A binder for this bacterial endonuclease faces a surface of mixed chemistry, where aromatic rings and methionines lie close to lysines, arginines and exposed backbone. It has to cover nonpolar atoms without stripping water from polar groups and leaving them unpartnered. All structures and binding outcomes here are computed, not measured.

The target sequence is: MENREAAFTCNGWQIFFDPLFNTQWIELRDKVKKLKDELPKEEFIKHPDAKLLKALNIGIKEKITQDPFASYFILQKPLQKYGRLKKMGLPERYRLFFRVFKEQKIIIILWLGFPRKEGDKKDCYQVFTKKVENGDFPENVDQFMIEYMNEANLDNFK

The starting binder, a 66-residue miniprotein with two helices, is: EVKFNEEQMKRLTELIHGYQKYIFQLDDYEIYGKGSTNPEYSFTDEDRKQFELVKKQFKEFLEALQ

Predicted complex (target, then binder):
Amino acid sequence: MENREAAFTCNGWQIFFDPLFNTQWIELRDKVKKLKDELPKEEFIKHPDAKLLKALNIGIKEKITQDPFASYFILQKPLQKYGRLKKMGLPERYRLFFRVFKEQKIIIILWLGFPRKEGDKKDCYQVFTKKVENGDFPENVDQFMIEYMNEANLDNFK
Amino acid sequence: EVKFNEEQMKRLTELIHGYQKYIFQLDDYEIYGKGSTNPEYSFTDEDRKQFELVKKQFKEFLEALQ
Repeated sequence: MENREAAFTCNGWQIFFDPLFNTQWIELRDKVKKLKDELPKEEFIKHPDAKLLKALNIGIKEKITQDPFASYFILQKPLQKYGRLKKMGLPERYRLFFRVFKEQKIIIILWLGFPRKEGDKKDCYQVFTKKVENGDFPENVDQFMIEYMNEANLDNFK
Repeated sequence: EVKFNEEQMKRLTELIHGYQKYIFQLDDYEIYGKGSTNPEYSFTDEDRKQFELVKKQFKEFLEALQ
């Protein structure tokens, strides 16, 4: 068989980014790349954005994939189909939302929630709930792949 | 509205995973790997060639659907 199937597989799970999270990832990634070019290494590794990107990498590739069904990830009704990573290197009140498709061995990273300002009364759980209710995320793997294909085609495969 | 058969969906999934994999690998290299020989954070000329191949294969998949 071709070797391309396992290239980004962590602990047996294939990882994909929803377009919403991918936008957040690209913005953070570009900011961190600029910081790496501008800052001495010691200042770079202490920078909040560099720390956030590192924590997301570890959380996605190691923490979630080790046991994506752990009870401390799973949300309450009506969101029990979804998981949330909190703490584990993330800043206080940051939450990384994801969905697990057990039969396909796929994890889709959906959205990074965080308070927009100190004292924000609407936590990211309420915001995430609204996004789910609005149909912002795919219902199944096939829908996700078709949506991804359409987005990549419009972006001319940058 | 567009429905793909099982073979088409399997192929699409493989292409998407390959496409994303090289994007993440390039990002990791540019942020953590430059100036390092750590194989975990590398992006070689061969990786670049394979990334372009995956993009080409993805475009060919789309063209074949017409």

With I23Q introduced in the binder's first helix, predicted affinity rises. Isoleucine and glutamine both only graze target Arg29, so direct contact does not explain the gain. The benefit may be indirect, since binder Gln20 and Asp28 gain hydrogen bonds to target Tyr148 and Asn57, respectively. This variant becomes the working design, on which further replacements are made and judged.

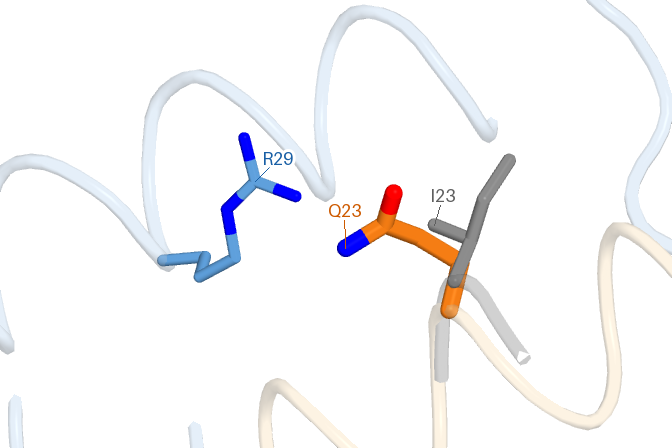
I23Q beside target Arg29, with the old side chain in gray, the new in orange and the target in blue. In every panel, a dashed line is a polar contact in that particular model; the text follows the consensus of the predictions, so the two can differ.

Should the binder carry K21V, its affinity is expected to fall. Lysine at this first-helix position lies against target Ala7 and Phe8, whereas valine keeps Phe8 and trades Ala7 for Arg4. Valine's shorter reach and lower preference for helices may both matter. Lys21 stays.

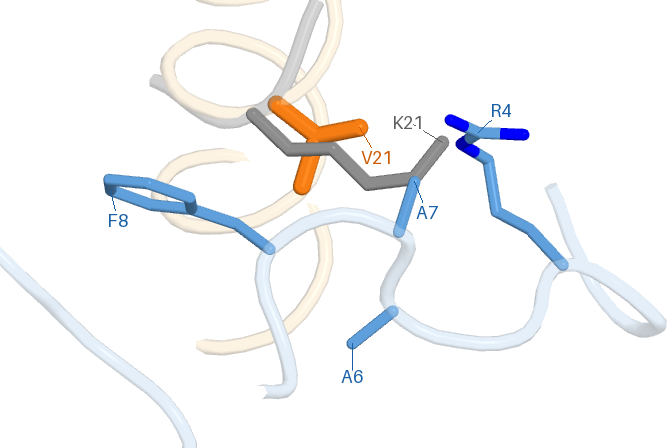
K21V with target Arg4, Ala7 and Phe8.

The Q23Y and E30A variant, modelled with the target, appears to bind far more weakly. Tyrosine only brushes target Ile26 and Arg29, while alanine still touches target Lys33 but cannot form glutamate's salt bridge. Binder Asp28 also loses its hydrogen bond to target Asn57. The blame cannot be divided between the replacements, and both are dropped.

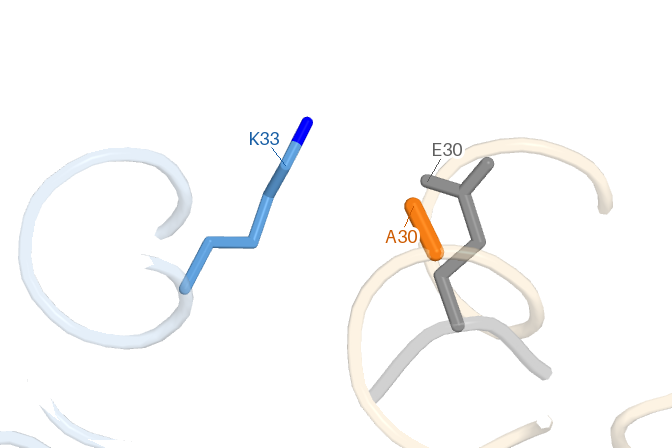
E30A beside target Lys33.

After Y32F and L62I, one in each helix, predicted affinity is level with the working design. Removing the tyrosine hydroxyl costs a hydrogen bond to the backbone of target Lys54, but the ring adds contact with target Leu53. Isoleucine meets the same target residues as leucine: Met149, Asn153 and Phe157. Neither replacement is kept.

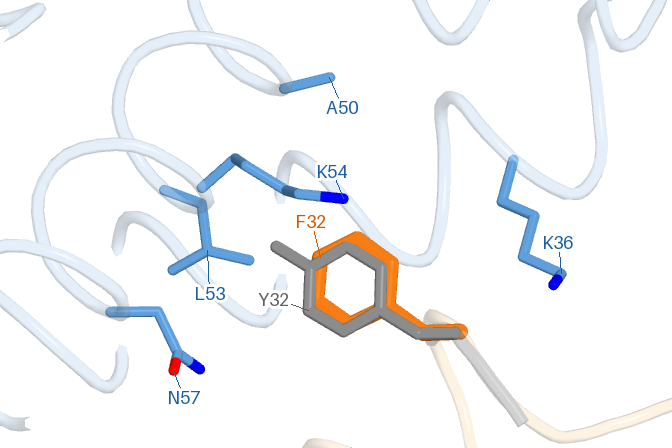
Y32F near target Leu53 and Lys54.

With Q23S and Y41A introduced, computed affinity falls. Serine has no lasting target contact, and alanine in the binder's loop exchanges tyrosine's glancing contacts with target Lys54 and Lys61 for one with Arg4. Such marginal contacts explain little, although the bond from binder Asp28 to target Asn57 again disappears. The working design stands.

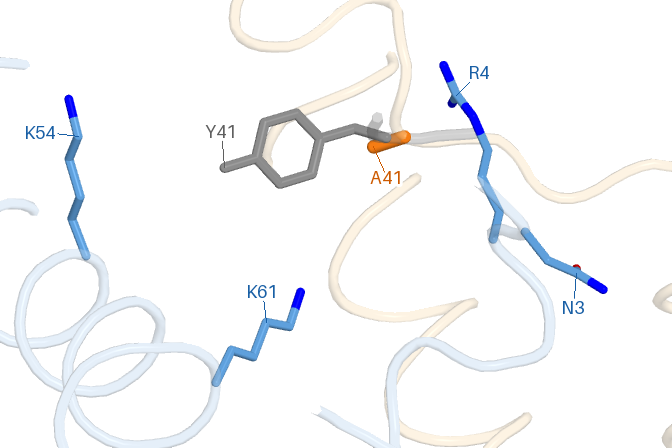
Y41A with target Arg4, Lys54 and Lys61.

Should the binder carry M9W, F24W and E40L, its affinity is predicted to hold steady. Binder Phe24 sits among target Phe8, Phe17, Trp25 and Lys61; tryptophan also reaches Ile15 and Ile60 and hydrogen-bonds to Asn57. However, binder Trp9 loses methionine's contact with target Met145, and binder Gln20 and Asp28 each lose a hydrogen bond. In the loop, E40L removes a negative charge near target Glu62. Gains and losses may cancel, and nothing is carried forward.

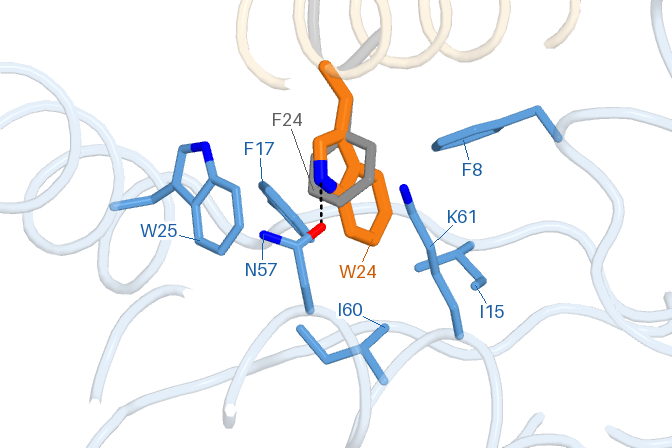
F24W among target Phe8, Phe17, Trp25 and Asn57.

Modelled in the complex, the D28L and L65V variant appears to be a far stronger binder. Binder Asp28 hydrogen-bonds to target Asn57 and pairs with Lys61; leucine instead rests against target Trp25 and Asn57, and binder Glu40 takes over the salt bridge. Valine, in the second helix, loosens contact with target Met149. A plausible reading is that leucine covers the target's tryptophan without the cost of removing water from a carboxylate, although its effect is not isolated. Both replacements enter the working design.

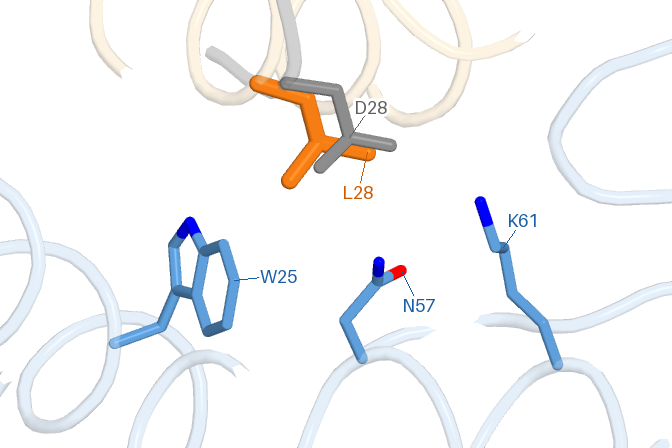
D28L with target Trp25, Asn57 and Lys61.

After E30F, I31H and D47I, the binder shows a large loss in predicted affinity. Binder Glu30 and Asp47 give up salt bridges to target Lys33 and Arg4, respectively. Binder Ile31 fits against target Val32, Lys33 and Leu53, whereas histidine keeps only Leu53 and adds Phe44. A polar ring may suit that largely aliphatic patch poorly, but any of the three changes could contribute. All are set aside.

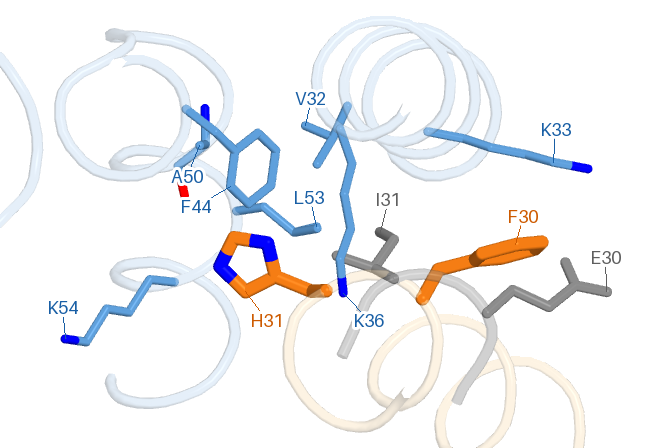
I31H and E30F near target Val32, Lys33, Phe44 and Leu53.

With F24Y introduced, modelled affinity holds steady. The ring remains against target Phe8, Phe17 and Trp25, losing contact with Lys61 while gaining a hydrogen bond to Asn57. A new hydrogen bond often just replaces one to water, which may explain the tie. The working design is unchanged.

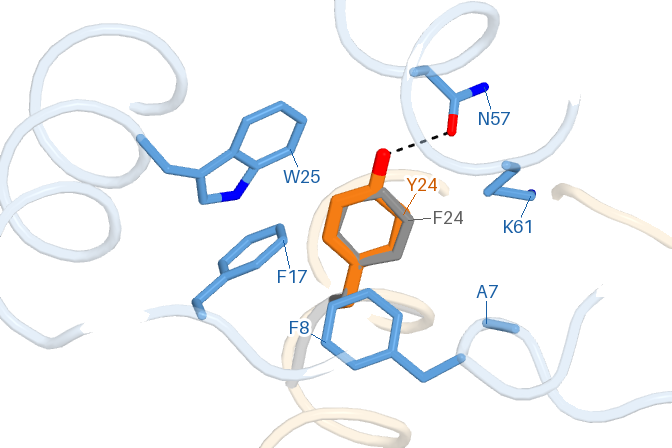
F24Y among target Phe8, Phe17, Trp25 and Asn57.

Should the binder carry D27F, its affinity is expected to fall sharply. This first-helix aspartate hydrogen-bonds to target Trp25 and forms a salt bridge with Arg29. Phenylalanine touches both, and Ile26 too, but can make neither polar interaction; binder Leu28 also loses contact with target Trp25. The carboxylate seems to have well-placed partners that extra nonpolar contact cannot replace, so Asp27 stays.

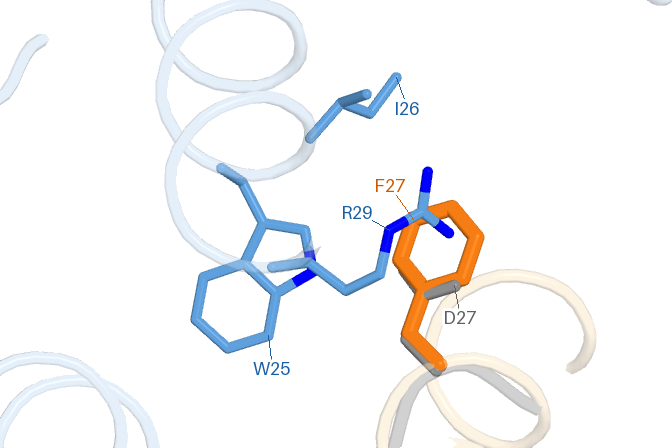
D27F beside target Trp25, Ile26 and Arg29.

The F4Y and E30G variant seems no different as a binder when modelled. Near the binder's amino terminus, tyrosine covers target Ile146 and Met149 just as phenylalanine does. Glycine abandons the salt bridge to target Lys33, which suggests that losing this bridge need not be costly and may not explain the earlier large drops. Neither replacement is retained.

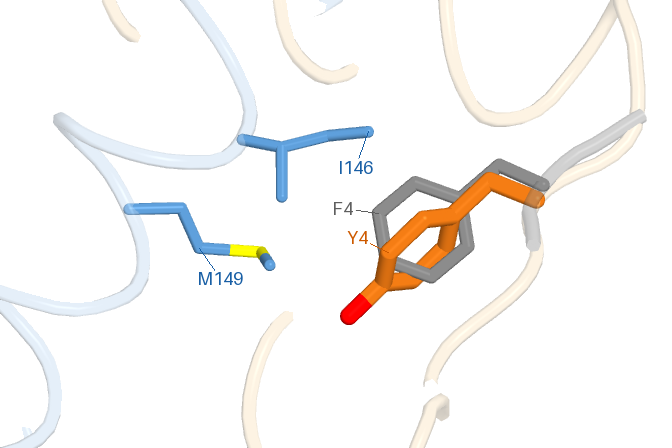
F4Y beside target Ile146 and Met149.

After F24Y and Q66N, computed affinity matches that of the working design. Tyrosine again exchanges contact with target Lys61 for a hydrogen bond to Asn57. At the binder's carboxyl terminus, the shorter asparagine loses only a faint contact with target Asn153. The pair is not adopted.

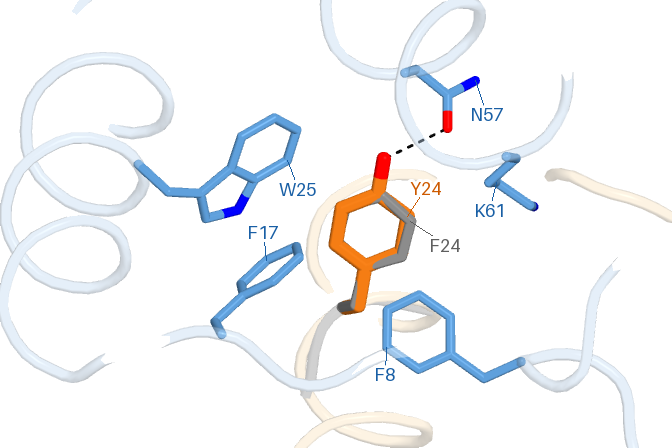
F24Y with target Trp25, Asn57 and Lys61.

With Y19W introduced in the first helix, predicted affinity is essentially unchanged. Tyrosine lies against target Phe157, but the larger tryptophan finds no stable partner. Binder Gln20 regains its hydrogen bond to target Tyr148, perhaps offsetting the loss. The working design stays as it is.

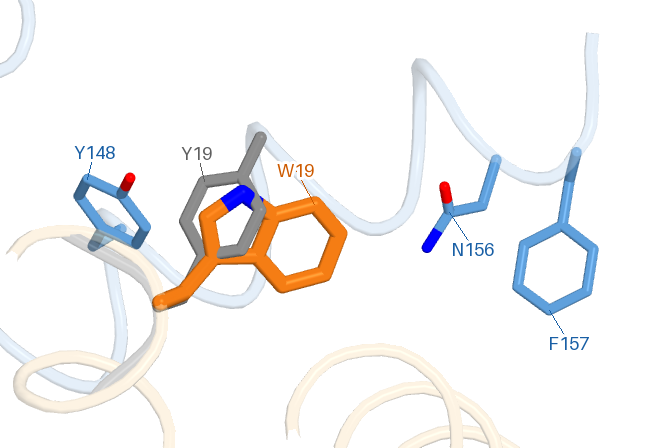
Y19W near target Tyr148, Asn156 and Phe157.

Should the binder carry F4L, its modelled affinity will stay about the same. Leucine keeps contact with target Met149 but no longer reaches Ile146, while binder Val2 also settles against that methionine. An aromatic ring appears unnecessary here, though this variant does not displace the working design.

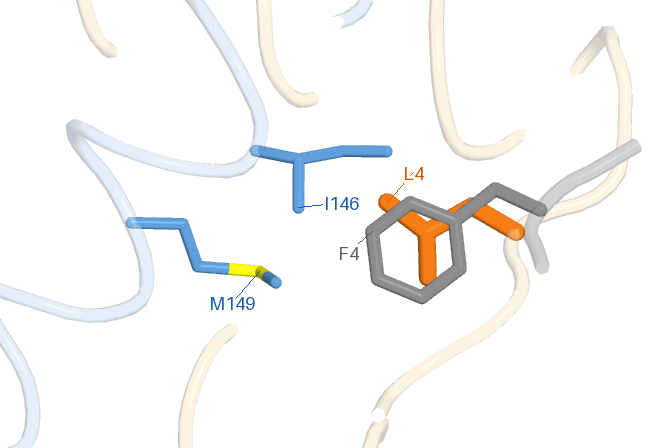
F4L beside target Ile146 and Met149.

The F4L, Y19L and F24Y variant, modelled in the complex, appears to bind more strongly. Binder Leu4 and Tyr24 repeat the contacts they make separately. Binder Leu19 keeps tyrosine's contact with target Phe157 and adds Leu154, and binder Gln23 now meets that phenylalanine too. Because F4L and F24Y are each neutral alone, the gain probably comes from leucine's fit at position 19 or from the combination. All three are carried forward.

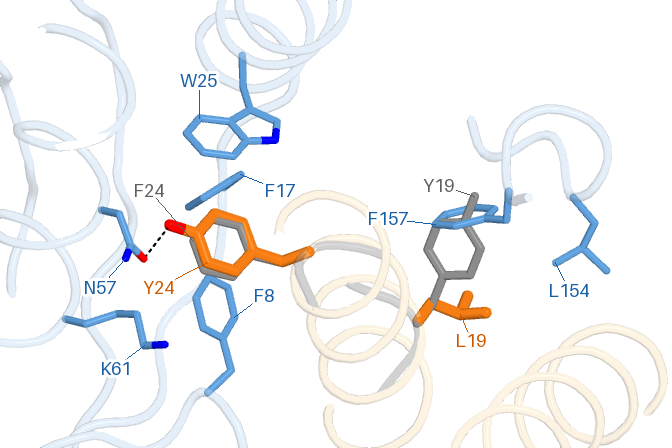
F24Y and Y19L with target Phe17, Trp25, Asn57, Leu154 and Phe157.

After L28F, predicted affinity is on a par with the working design. Phenylalanine preserves leucine's contacts with target Trp25 and Asn57 and extends to Leu53, but binder Ile31 loses its own contact with that residue. The larger ring may simply redistribute the packing, and Leu28 stays.

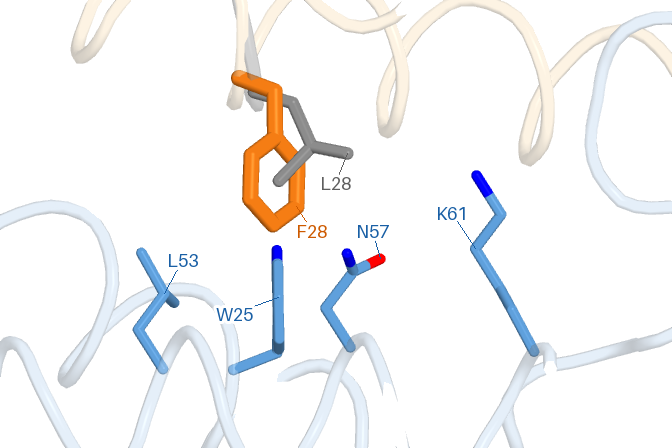
L28F among target Trp25, Leu53, Asn57 and Lys61.

The best design overall carries F4L, Y19L, I23Q, F24Y, D28L and L65V, and is predicted to bind far better than the start. Its sequence is: EVKLNEEQMKRLTELIHGLQKYQYQLDLYEIYGKGSTNPEYSFTDEDRKQFELVKKQFKEFLEAVQ

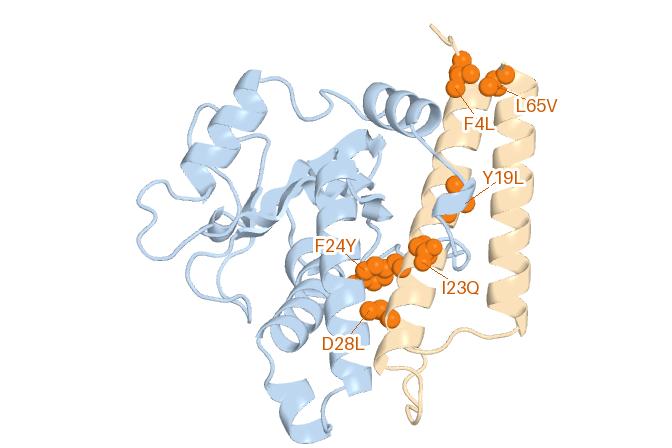
The final complex, with the target in pale blue, the binder in pale orange and side chains that differ from the start as orange spheres.

For this target, the predictions favor a first helix that combines nonpolar coverage with well-partnered polar groups. Binder Met9, Leu12 and Ile16 cover the region around target Met145, while binder His17 and Gln20 hydrogen-bond to target backbone, roles mostly read from the modelled structure. The variants support lysine at binder position 21, glutamine at 23 and, especially, aspartate at 27, facing target Trp25 and Arg29. Position 24 accepts phenylalanine or tyrosine. With less certainty, because their replacements come in groups, the predictions favor leucine at 19, leucine or phenylalanine over aspartate at 28, and isoleucine at 31. Position 4 tolerates several hydrophobic side chains.

The changes to avoid are valine at binder position 21, phenylalanine at 27, and the combinations Q23Y with E30A, Q23S with Y41A, and E30F with I31H and D47I. Extra bulk alone, whether at 19 or 28, brings no predicted gain in affinity.